# Designing a minibinder against ATP synthase subunit delta

The target is ATP synthase subunit delta from Oxalobacteraceae, possibly a single domain of it.

Target sequence: MEIATVARPYAEALFQIAQKQDLTQWSQLIEALANIGSHPQVLEVANNPNLRKDQIAEILFSIFRCENDELVKNFIQVLVDNDRVSLLPEIAHQFEELKNASQGAAIAKIATAFPLTEAQVDDIVSKLEKRFGRKLIPTVEVDDSLIGGICATVGDEVLDLSVRGKLQKMQETLVS

Starting design, a 72-residue minibinder: SLEAFEEEVESYIESEYSRSFGRHPNELNRLILESQFRHLLEEYRGDPEKRRILRRLRRRYMRRLARKIAAQ

Backbone model:
């Protein structure tokens, strides 16, 4: 069974709880759990055949620093019981998708020729939000084939402001 | 067959229930189990016979879990 399919019920269950509490706080918490749970040393504990599930869970409660949070302990326990601690990154990814969809936000895929600072990304996103009339969640990747500038994709719409795109338009006008 | 389908689903759900949900009955585990059944029902949206089996299994396991939660 695919990782995404197995992870989905966990992400959805957490999301239902988070909607009744604090969605932002839960998003930050789940991201932190996923970061810790991605460490090879943590996964080595989770997969240790010499430990009982109860022992694994207690070690992970300490590692995740959730000893005083019954709900988070329940979450870690169910992942341990089912050998699914390694699903934490995918659960976090799907939780974020659910959060974004609930807020009416669209994903903006921003391809850039060169790495951008956080401030530059914020400025670009702000301009794109005005252009598309909705809240956008950026996903940034570097694509040096653009030569310069950016290429943004929102849904089915592409806004190509790259040097590559400008050169292609210039080439088209020379064929007249 | 429908009998093979029911056996396969029941075996899968019973395994998770015995290993996890039934050992630690709580609201989070109830939501997870409910979501697993919801996705199974969606997967078989065009198959009334399999959906009938899934609804019966859902009722059985959700009632078992609810009783364990209430007994705490």
């Amino acid at each position: 069974m695919e990782i995404a399919t197995v992870a989905r019920p966990y992400a959805e269950a957490l999301f239902q709880i988070a909607q009744k509490q604090d969605l932002t706080q839960w998003s930050q918490l789940i991201e932190a759990l996923a970061n810790i749970g991605s460490h090879p040393q943590v996964l080595e504990v989770a997969n240790n055949p010499n430990l009982r599930k109860d022992q694994i869970a207690e070690i992970l409660f300490s590692i995740f620093r959730c000893e005083n949070d019954e709900l988070v302990k329940n979450f870690i326990q169910v992942l341990v019981d089912n050998d699914r601690v390694s699903l934490l990154p995918e659960i976090a990814h799907q939780f974020e998708e659910l959060k974004n969809a609930s807020q009416g936000a669209a994903i903006a895929k921003i391809a850039t020729a060169f790495p951008l600072t956080e401030a530059q990304v914020d400025d670009i996103v702000s301009k794109l939000e005005k252009r598309f009339g909705r809240k956008l969640i950026p996903t940034v990747e570097v694509d040096d084939s653009l030569i310069g500038g950016i290429c943004a994709t929102v849904g089915d719409e592409v806004l190509d402001l790259s040097v590559r795109g400008k050169l292609q338009k210039m080439q088209e006008t020379l064929v007249s | 067959s429908l009998e093979a389908f029911e056996e396969e689903v029941e075996s899968y759900i019973e395994s998770e229930y015995s290993r996890s949900f039934g050992r630690h009955p709580n609201e989070l585990n109830r939501l997870i189990l409910e979501s697993q059944f919801r996705h199974l029902l969606e997967e078989y949206r065009g198959d009334p016979e399999k959906r009938r089996i899934l609804r019966r299994l859902r009722r059985r396991y959700m009632r078992r879990l609810a009783r364990k939660i209430a007994a705490q």

Nothing here has been tested at the bench, so every structure and every change in binding is a computed prediction.

## Helix 1 and the near end of helix 2

Once S18R is made, the binder is predicted to grip the target far more loosely than the starting design does. Position 18, on the binder's helix 1, has no steady target contact as either serine or arginine. Nearby, the binder's Arg19 loses its hydrogen bond to the target's Asn82, and its His24 lets go of the target's Gln77 and Asp81. The binder's Arg23 gains a salt bridge to that aspartate. Any harm seems indirect, and the starting design remains the working design.

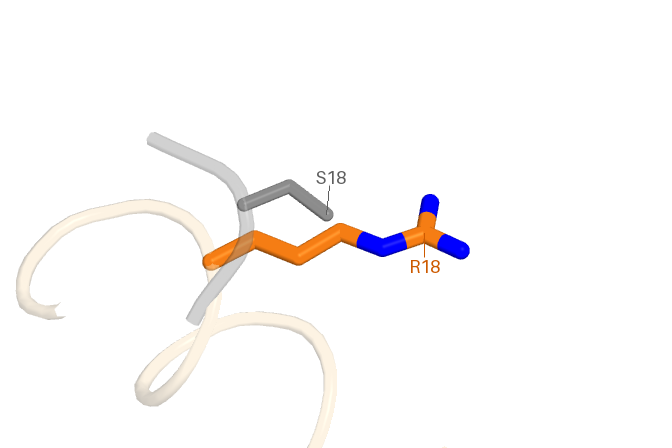
S18R, with no target residue close enough to draw; in the close-ups, old side chains are gray, new ones orange and target residues blue. Here and below, any dashes link polar atoms that lie close in one sampled model; the text follows the consensus of the predictions, so the two can differ.

R19D/R38Q leaves the predicted hold on the target much looser. The binder's Arg19 normally lies against the target's Asp81 and hydrogen-bonds to Asn82, whereas an aspartate only grazes Asp81 and shares its negative charge. On helix 2, replacing Arg38 with glutamine removes a salt bridge to the target's Glu12. Either loss could matter, and this mutant cannot separate them.

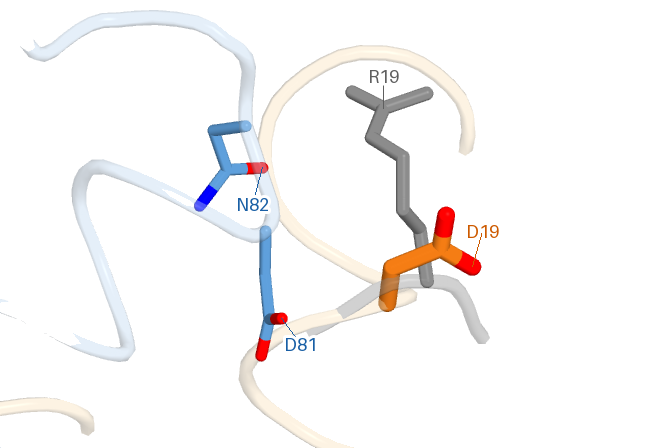
R19D, shown with the target's Asp81 and Asn82.

On this prediction, L31I would make binding far weaker. Leu31, on the binder's helix 2, rests against the target's Ala13, Gln16 and Ile17. Isoleucine keeps Ala13 and Ile17 but misses Gln16, and the binder's Leu28 also comes off Ala13. The two side chains are isomers, but isoleucine branches closer to the backbone, which may fit this surface less well.

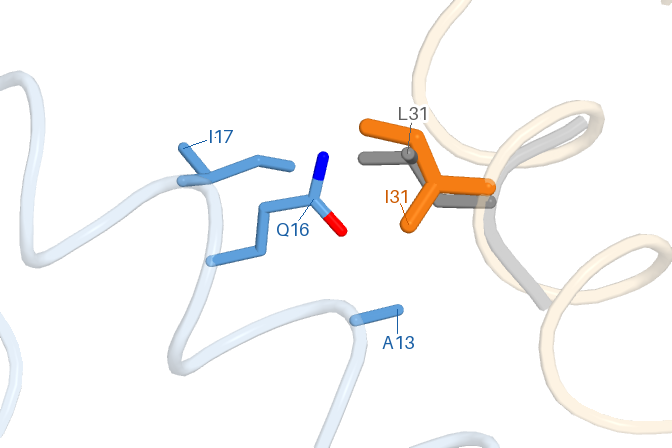
L31I, shown with the target's Ala13, Gln16 and Ile17.

R19N gives a much worse binder in the model. Asparagine barely reaches the target's Asp81 and Asn82, and the hydrogen bond from the binder's His24 to Asp81 disappears too. This replacement comes alone and adds no negative charge, which suggests that position 19 needs arginine's length, its positive charge or both.

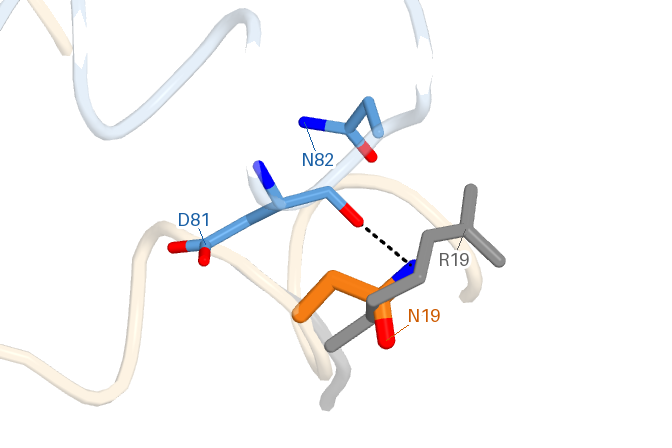
R19N, shown with the target's Asp81 and Asn82.

## Helix 2 along the target's first helix

Next is R38K, which is predicted to do little to binding. Lysine at the binder's position 38 forms the same salt bridge to the target's Glu12 as arginine, so either long, positive side chain appears to serve. The binder's Phe21 also picks up the target's Val78, but with no clear gain the working design keeps Arg38.

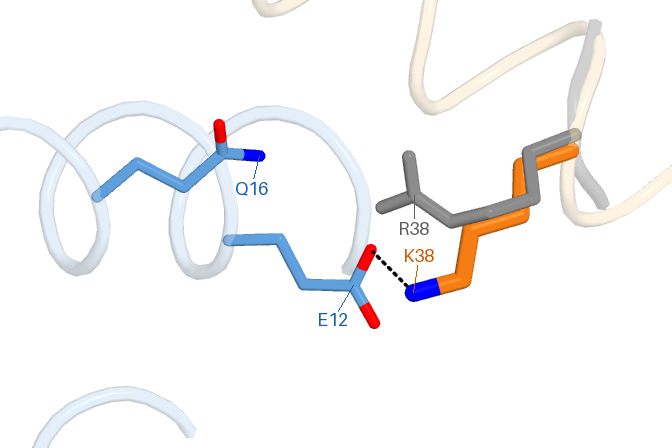
R38K, shown with the target's Glu12 and Gln16.

With R19K/I32W in place, the binder is expected to grip far more loosely than the working design. The model cannot place this mutant with confidence, so its contacts are unknown. The binder's original Ile32 sits against the target's Tyr10, Ala13 and Val78, where tryptophan may be too bulky. Lysine at 19 keeps the charge but lacks arginine's broad hydrogen-bonding tip, and could also contribute.

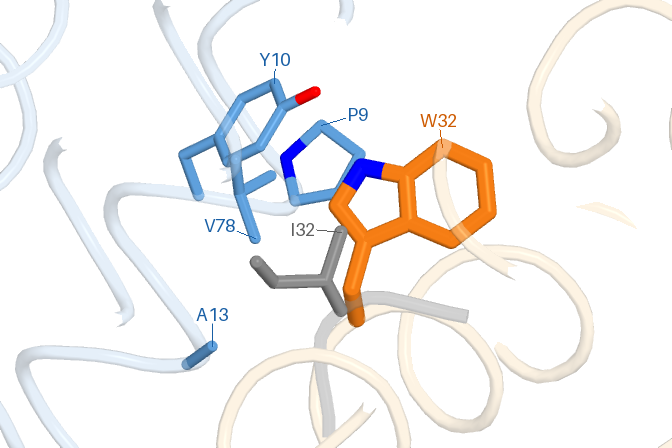
I32W, shown with the target's Pro9, Tyr10, Ala13 and Val78.

H39N leaves the modelled hold on the target tighter. His39, on the binder's helix 2, lies against the target's Arg8 and Glu12 and hydrogen-bonds to the latter. Asparagine keeps that bond and the Arg8 contact but no longer packs against Glu12. Elsewhere, the binder's Tyr12 and Phe21 gain the target's Met1 and Val78, while its Leu28 leaves Ala13 and Ile17. An amide may suit this charged spot better than a ring, though the contacts give no clear reason. H39N joins the working design.

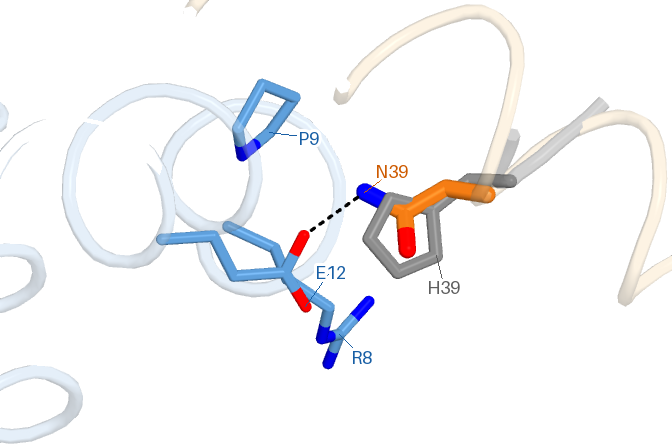
H39N, shown with the target's Arg8, Pro9 and Glu12.

The prediction is that S20R/I32W would make binding far weaker, and again no reliable pose emerges. The binder's small Ser20 sits against the target's Asp81 and hydrogen-bonds to Asn82, so arginine may crowd that site. Both unplaced mutants carry Trp32, which casts suspicion on extra bulk there, but neither tests it alone.

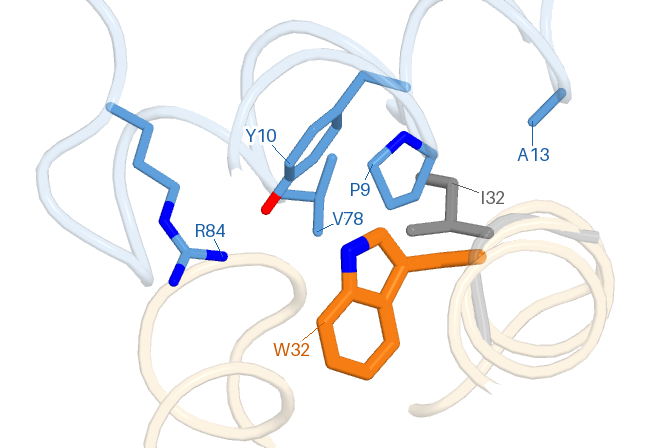
I32W, with the mutant laid onto the earlier design's pose, shown with the target's Pro9, Tyr10, Ala13, Val78 and Arg84.

## Helix 1 beside the target's Asp81 to Arg84

E16D/S20G yields a better predicted binder. Both replacements shorten side chains on the binder's helix 1. Asp16 keeps glutamate's salt bridge to the target's Arg84 and its contact with Asn82, but drops a hydrogen bond to Tyr10. Gly20 gives up serine's bond to Asn82 and only brushes that residue and Asp81.

Meanwhile, the binder's Arg19 trades its hydrogen bond to the target's Asn82 for packing against it, and gains a salt bridge to Asp83. The binder's Ile32 shifts from the target's Val78 to Pro9. Smaller side chains may let helix 1 settle more favorably, but neither replacement can be credited alone. Both enter the working design.

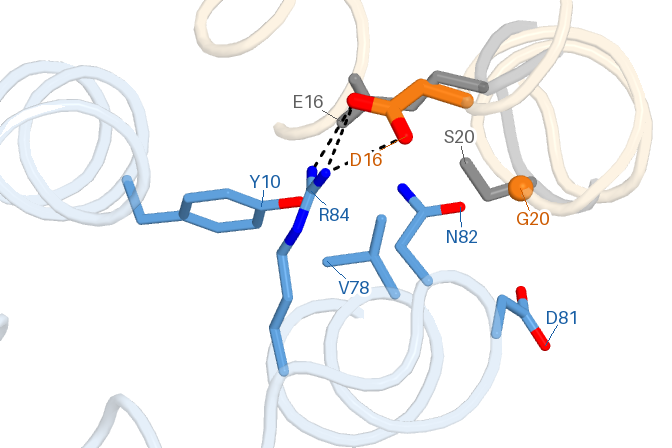
E16D/S20G, shown with the target's Tyr10, Val78, Asp81, Asn82 and Arg84.

For Y12K, the predicted call is no real change in binding. The binder's Tyr12 touches the target's Met1, while lysine finds no steady partner. The binder's Arg19 gains a hydrogen bond to the backbone of the target's Asp81 and moves away from the like-charged Arg84. The Met1 contact looks dispensable, although the working design keeps its tyrosine.

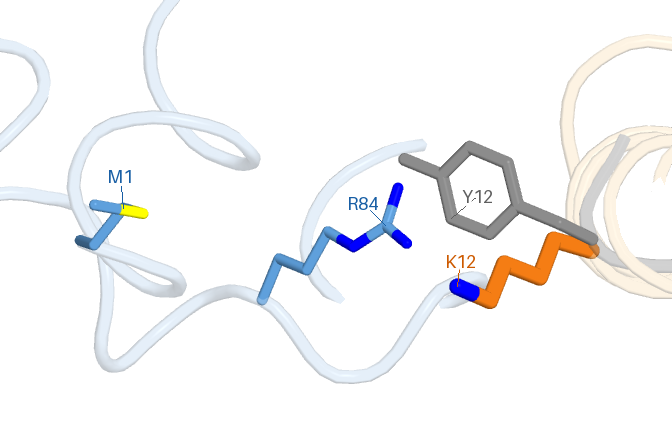
Y12K, shown with the target's Met1 and Arg84.

Once F21S/Q36E is made, the modelled grip is far looser than the working design's. On the binder's helix 1, Phe21 covers the target's Val78, whereas serine hydrogen-bonds to Gln77 and Asp81 instead. On helix 2, Glu36 rests on the target's Pro9 just as glutamine does, but adds a negative charge. The binder's Asp16 and Arg19 both stop packing on the target's Asn82. Lost hydrophobic cover is a plausible cause, though the new charge cannot be ruled out.

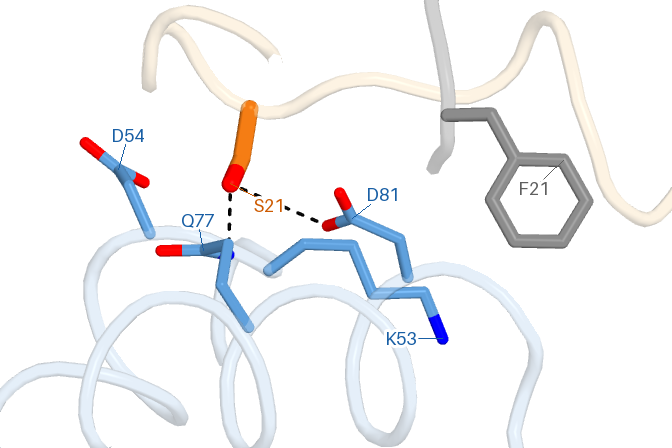
F21S, with the old binder laid onto the new pose, shown with the target's Lys53, Asp54, Gln77 and Asp81.

R19T/L28V leaves the hold much looser in the prediction. Threonine at the binder's position 19 loses the salt bridge to the target's Asp83 and hardly meets Asp81 or Asn82. On helix 2, Leu28 reaches the target's Leu71, Asn74 and Phe75, and the shorter valine swaps Leu71 for Val78. The binder's Phe21 and Asn29 both lose that target valine. Either shortened side chain could be responsible.

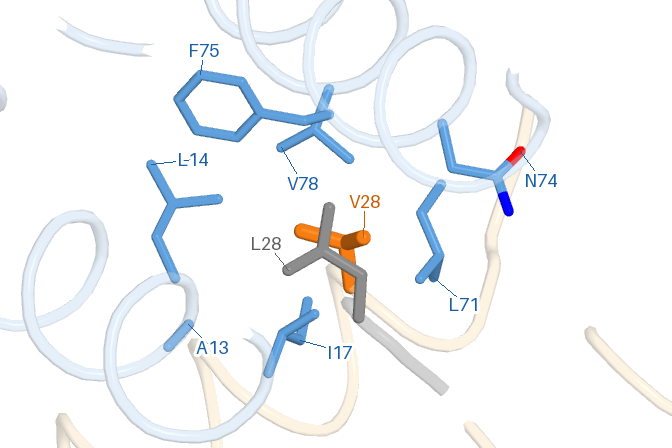
L28V, shown with the target's Ala13, Leu14, Ile17, Leu71, Asn74, Phe75 and Val78.

By the model's account, R19E would make binding far weaker. Glutamate at the binder's position 19 loses the salt bridge to the target's Asp83 and only skims Asp81 and Asn82, with no other contacts changing. It removes the like-charge pairing with the target's Arg84, but puts an acid beside two aspartates. As with the other replacements here, the likely problem is losing arginine's fit to this acidic patch.

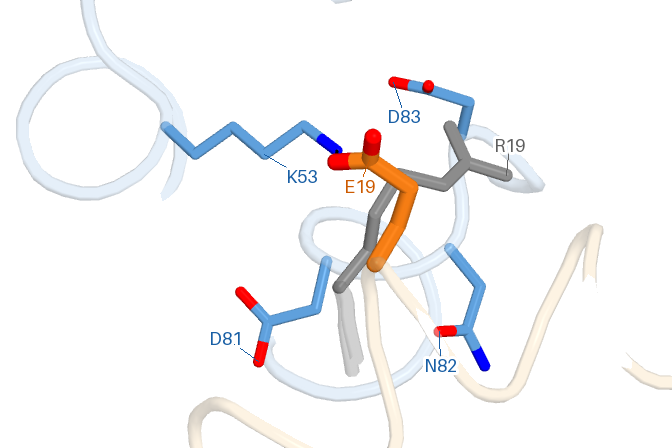
R19E, shown with the target's Lys53, Asp81, Asn82 and Asp83.

F21Y brings essentially no change in predicted binding. Tyrosine at the binder's position 21 covers the target's Val78 as phenylalanine does, and its hydroxyl adds no new contact. The aromatic ring seems to be the useful part, and Phe21 stays.

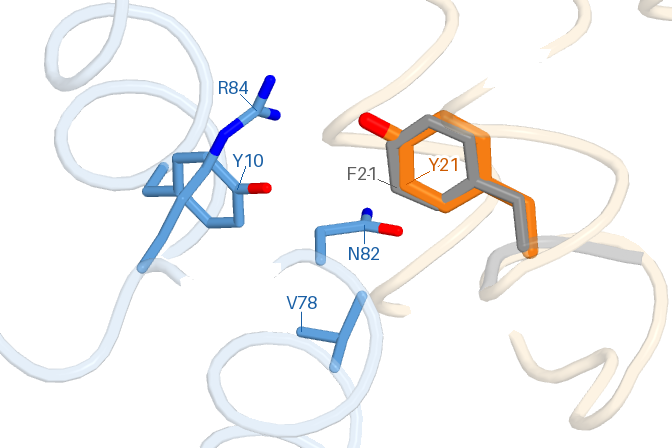
F21Y, shown with the target's Tyr10, Val78, Asn82 and Arg84.

## Polar contacts on the helices and the connecting loop

The call for F21S/S35R is a large drop in predicted binding. Serine at the binder's position 21 again leaves the target's Val78, this time barely meeting Asp81 and Asn82. On helix 2, Ser35 sits against the target's Pro9 and hydrogen-bonds to Glu12. Arginine touches both but bonds to Gln16 instead. The binder's His24 also loses its bond to the target's Asp81. Both mutants carrying Ser21 fare poorly, consistent with a need for the ring, though each has another replacement.

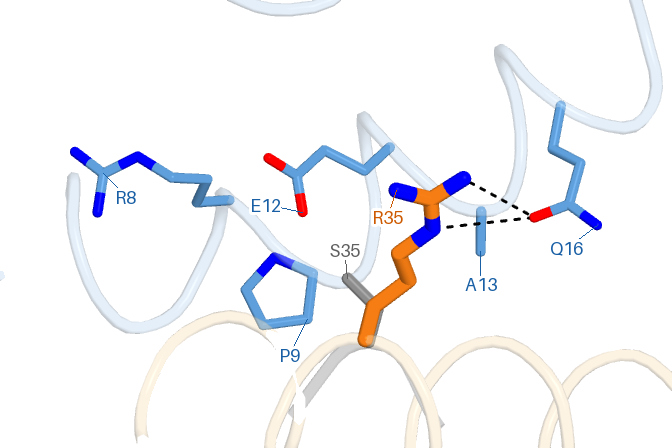
S35R, shown with the target's Arg8, Pro9, Glu12, Ala13 and Gln16.

With N39Q, the binder is predicted to grip about as tightly as the working design. The binder's Asn39 touches the target's Arg8 and hydrogen-bonds to Glu12. The longer glutamine instead lies against Thr5 and Pro9 and bonds to the Thr5 backbone. An amide apparently works here with either set of partners, so the Glu12 bond looks replaceable. Asn39 is retained.

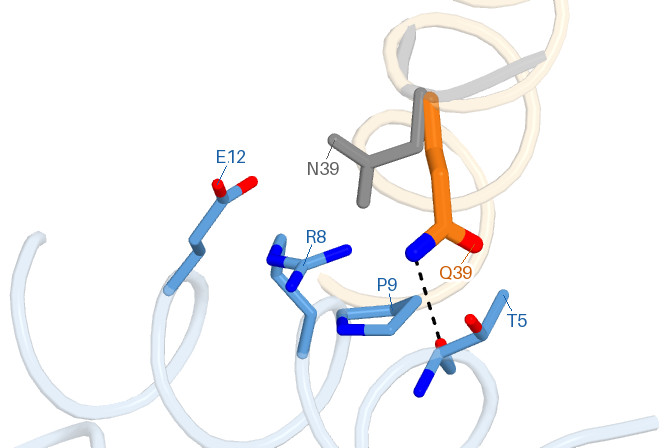
N39Q, shown with the target's Thr5, Arg8, Pro9 and Glu12.

N26Q leaves the computed hold far looser. Asn26, in the loop between the binder's helices, rests against the target's Asn74. Glutamine keeps that contact and even adds a hydrogen bond. However, the binder's Leu28, Asn29 and Arg19 lose their packing on the target's Asn74, Val78 and Asn82, respectively. The longer side chain may nudge its neighbors out of place, costing more than the new bond provides.

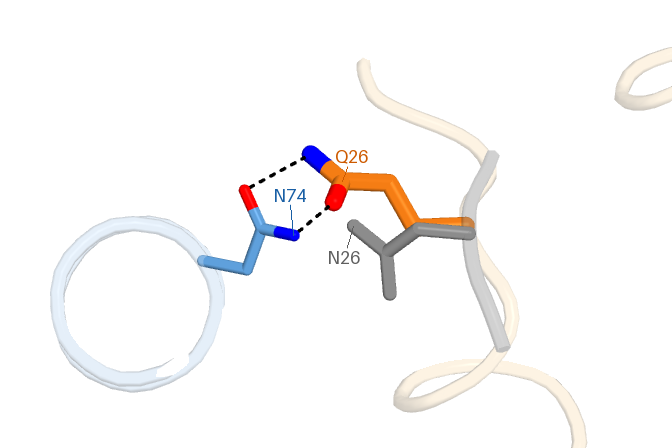
N26Q, shown with the target's Asn74.

On this prediction, Y12F/D16Q would make binding much weaker. Phenylalanine at the binder's position 12 keeps the contact with the target's Met1. Gln16 still touches the target's Asn82, but meets Arg84 through packing and a hydrogen bond in place of a salt bridge. Since position 12 tolerates lysine, the missing charge at 16 is the likelier cause, though it is not tested alone.

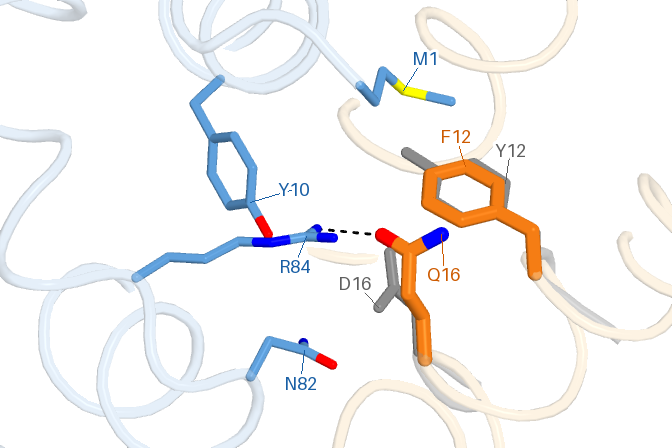
Y12F/D16Q, shown with the target's Met1, Tyr10, Asn82 and Arg84.

## What the target wants from a binder

The best design overall carries E16D/S20G/H39N and is predicted to bind far better than the starting design, with a confidently modelled interface.

Final sequence: SLEAFEEEVESYIESDYSRGFGRHPNELNRLILESQFRNLLEEYRGDPEKRRILRRLRRRYMRRLARKIAAQ

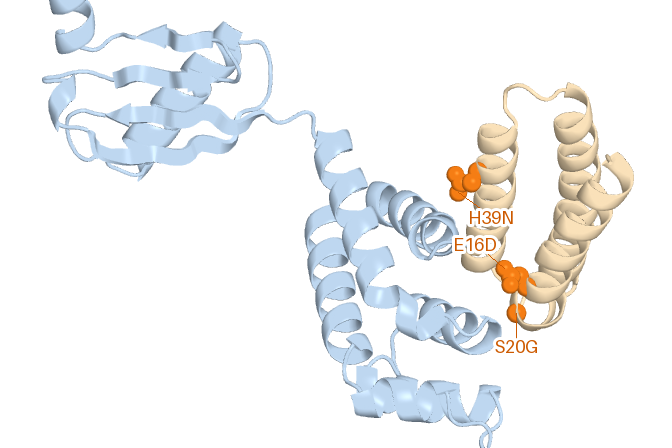
The whole final complex, with the target in pale blue, the binder in pale orange and the side chains that differ from the start as orange spheres.

On the binder's helix 1, the predictions favor Arg19 facing the target's Asn82 and Asp83, and an acid at 16 paired with the target's Arg84, with Asp16 and Gly20 the best combination tried. They also favor an aromatic ring at 21, either phenylalanine or tyrosine, over the target's Val78. Position 12 appears permissive. In the binder's loop, Asn26 is preferred against the target's Asn74, while the unvaried His24 hydrogen-bonds to Asp81.

On helix 2, the favored design lays Leu28, Leu31 and Ile32 across the target's hydrophobic surface, which includes Pro9, Tyr10, Ala13, Ile17, Leu71 and Phe75. Around the target's Glu12 and its neighbors, the predictions support serine at the binder's position 35, arginine or lysine at 38, and asparagine or glutamine at 39.

The clearest things to avoid, each predicted to be costly alone, are asparagine or glutamate at 19, isoleucine at 31, glutamine at 26 and arginine at 18. Tryptophan at 32, serine at 21, valine at 28 and a neutral residue at 16 are also suspect, though they appear only in paired replacements. Overall, the predictions favor matched charges and closely fitting side chains over an extra hydrogen bond that disturbs the surrounding packing.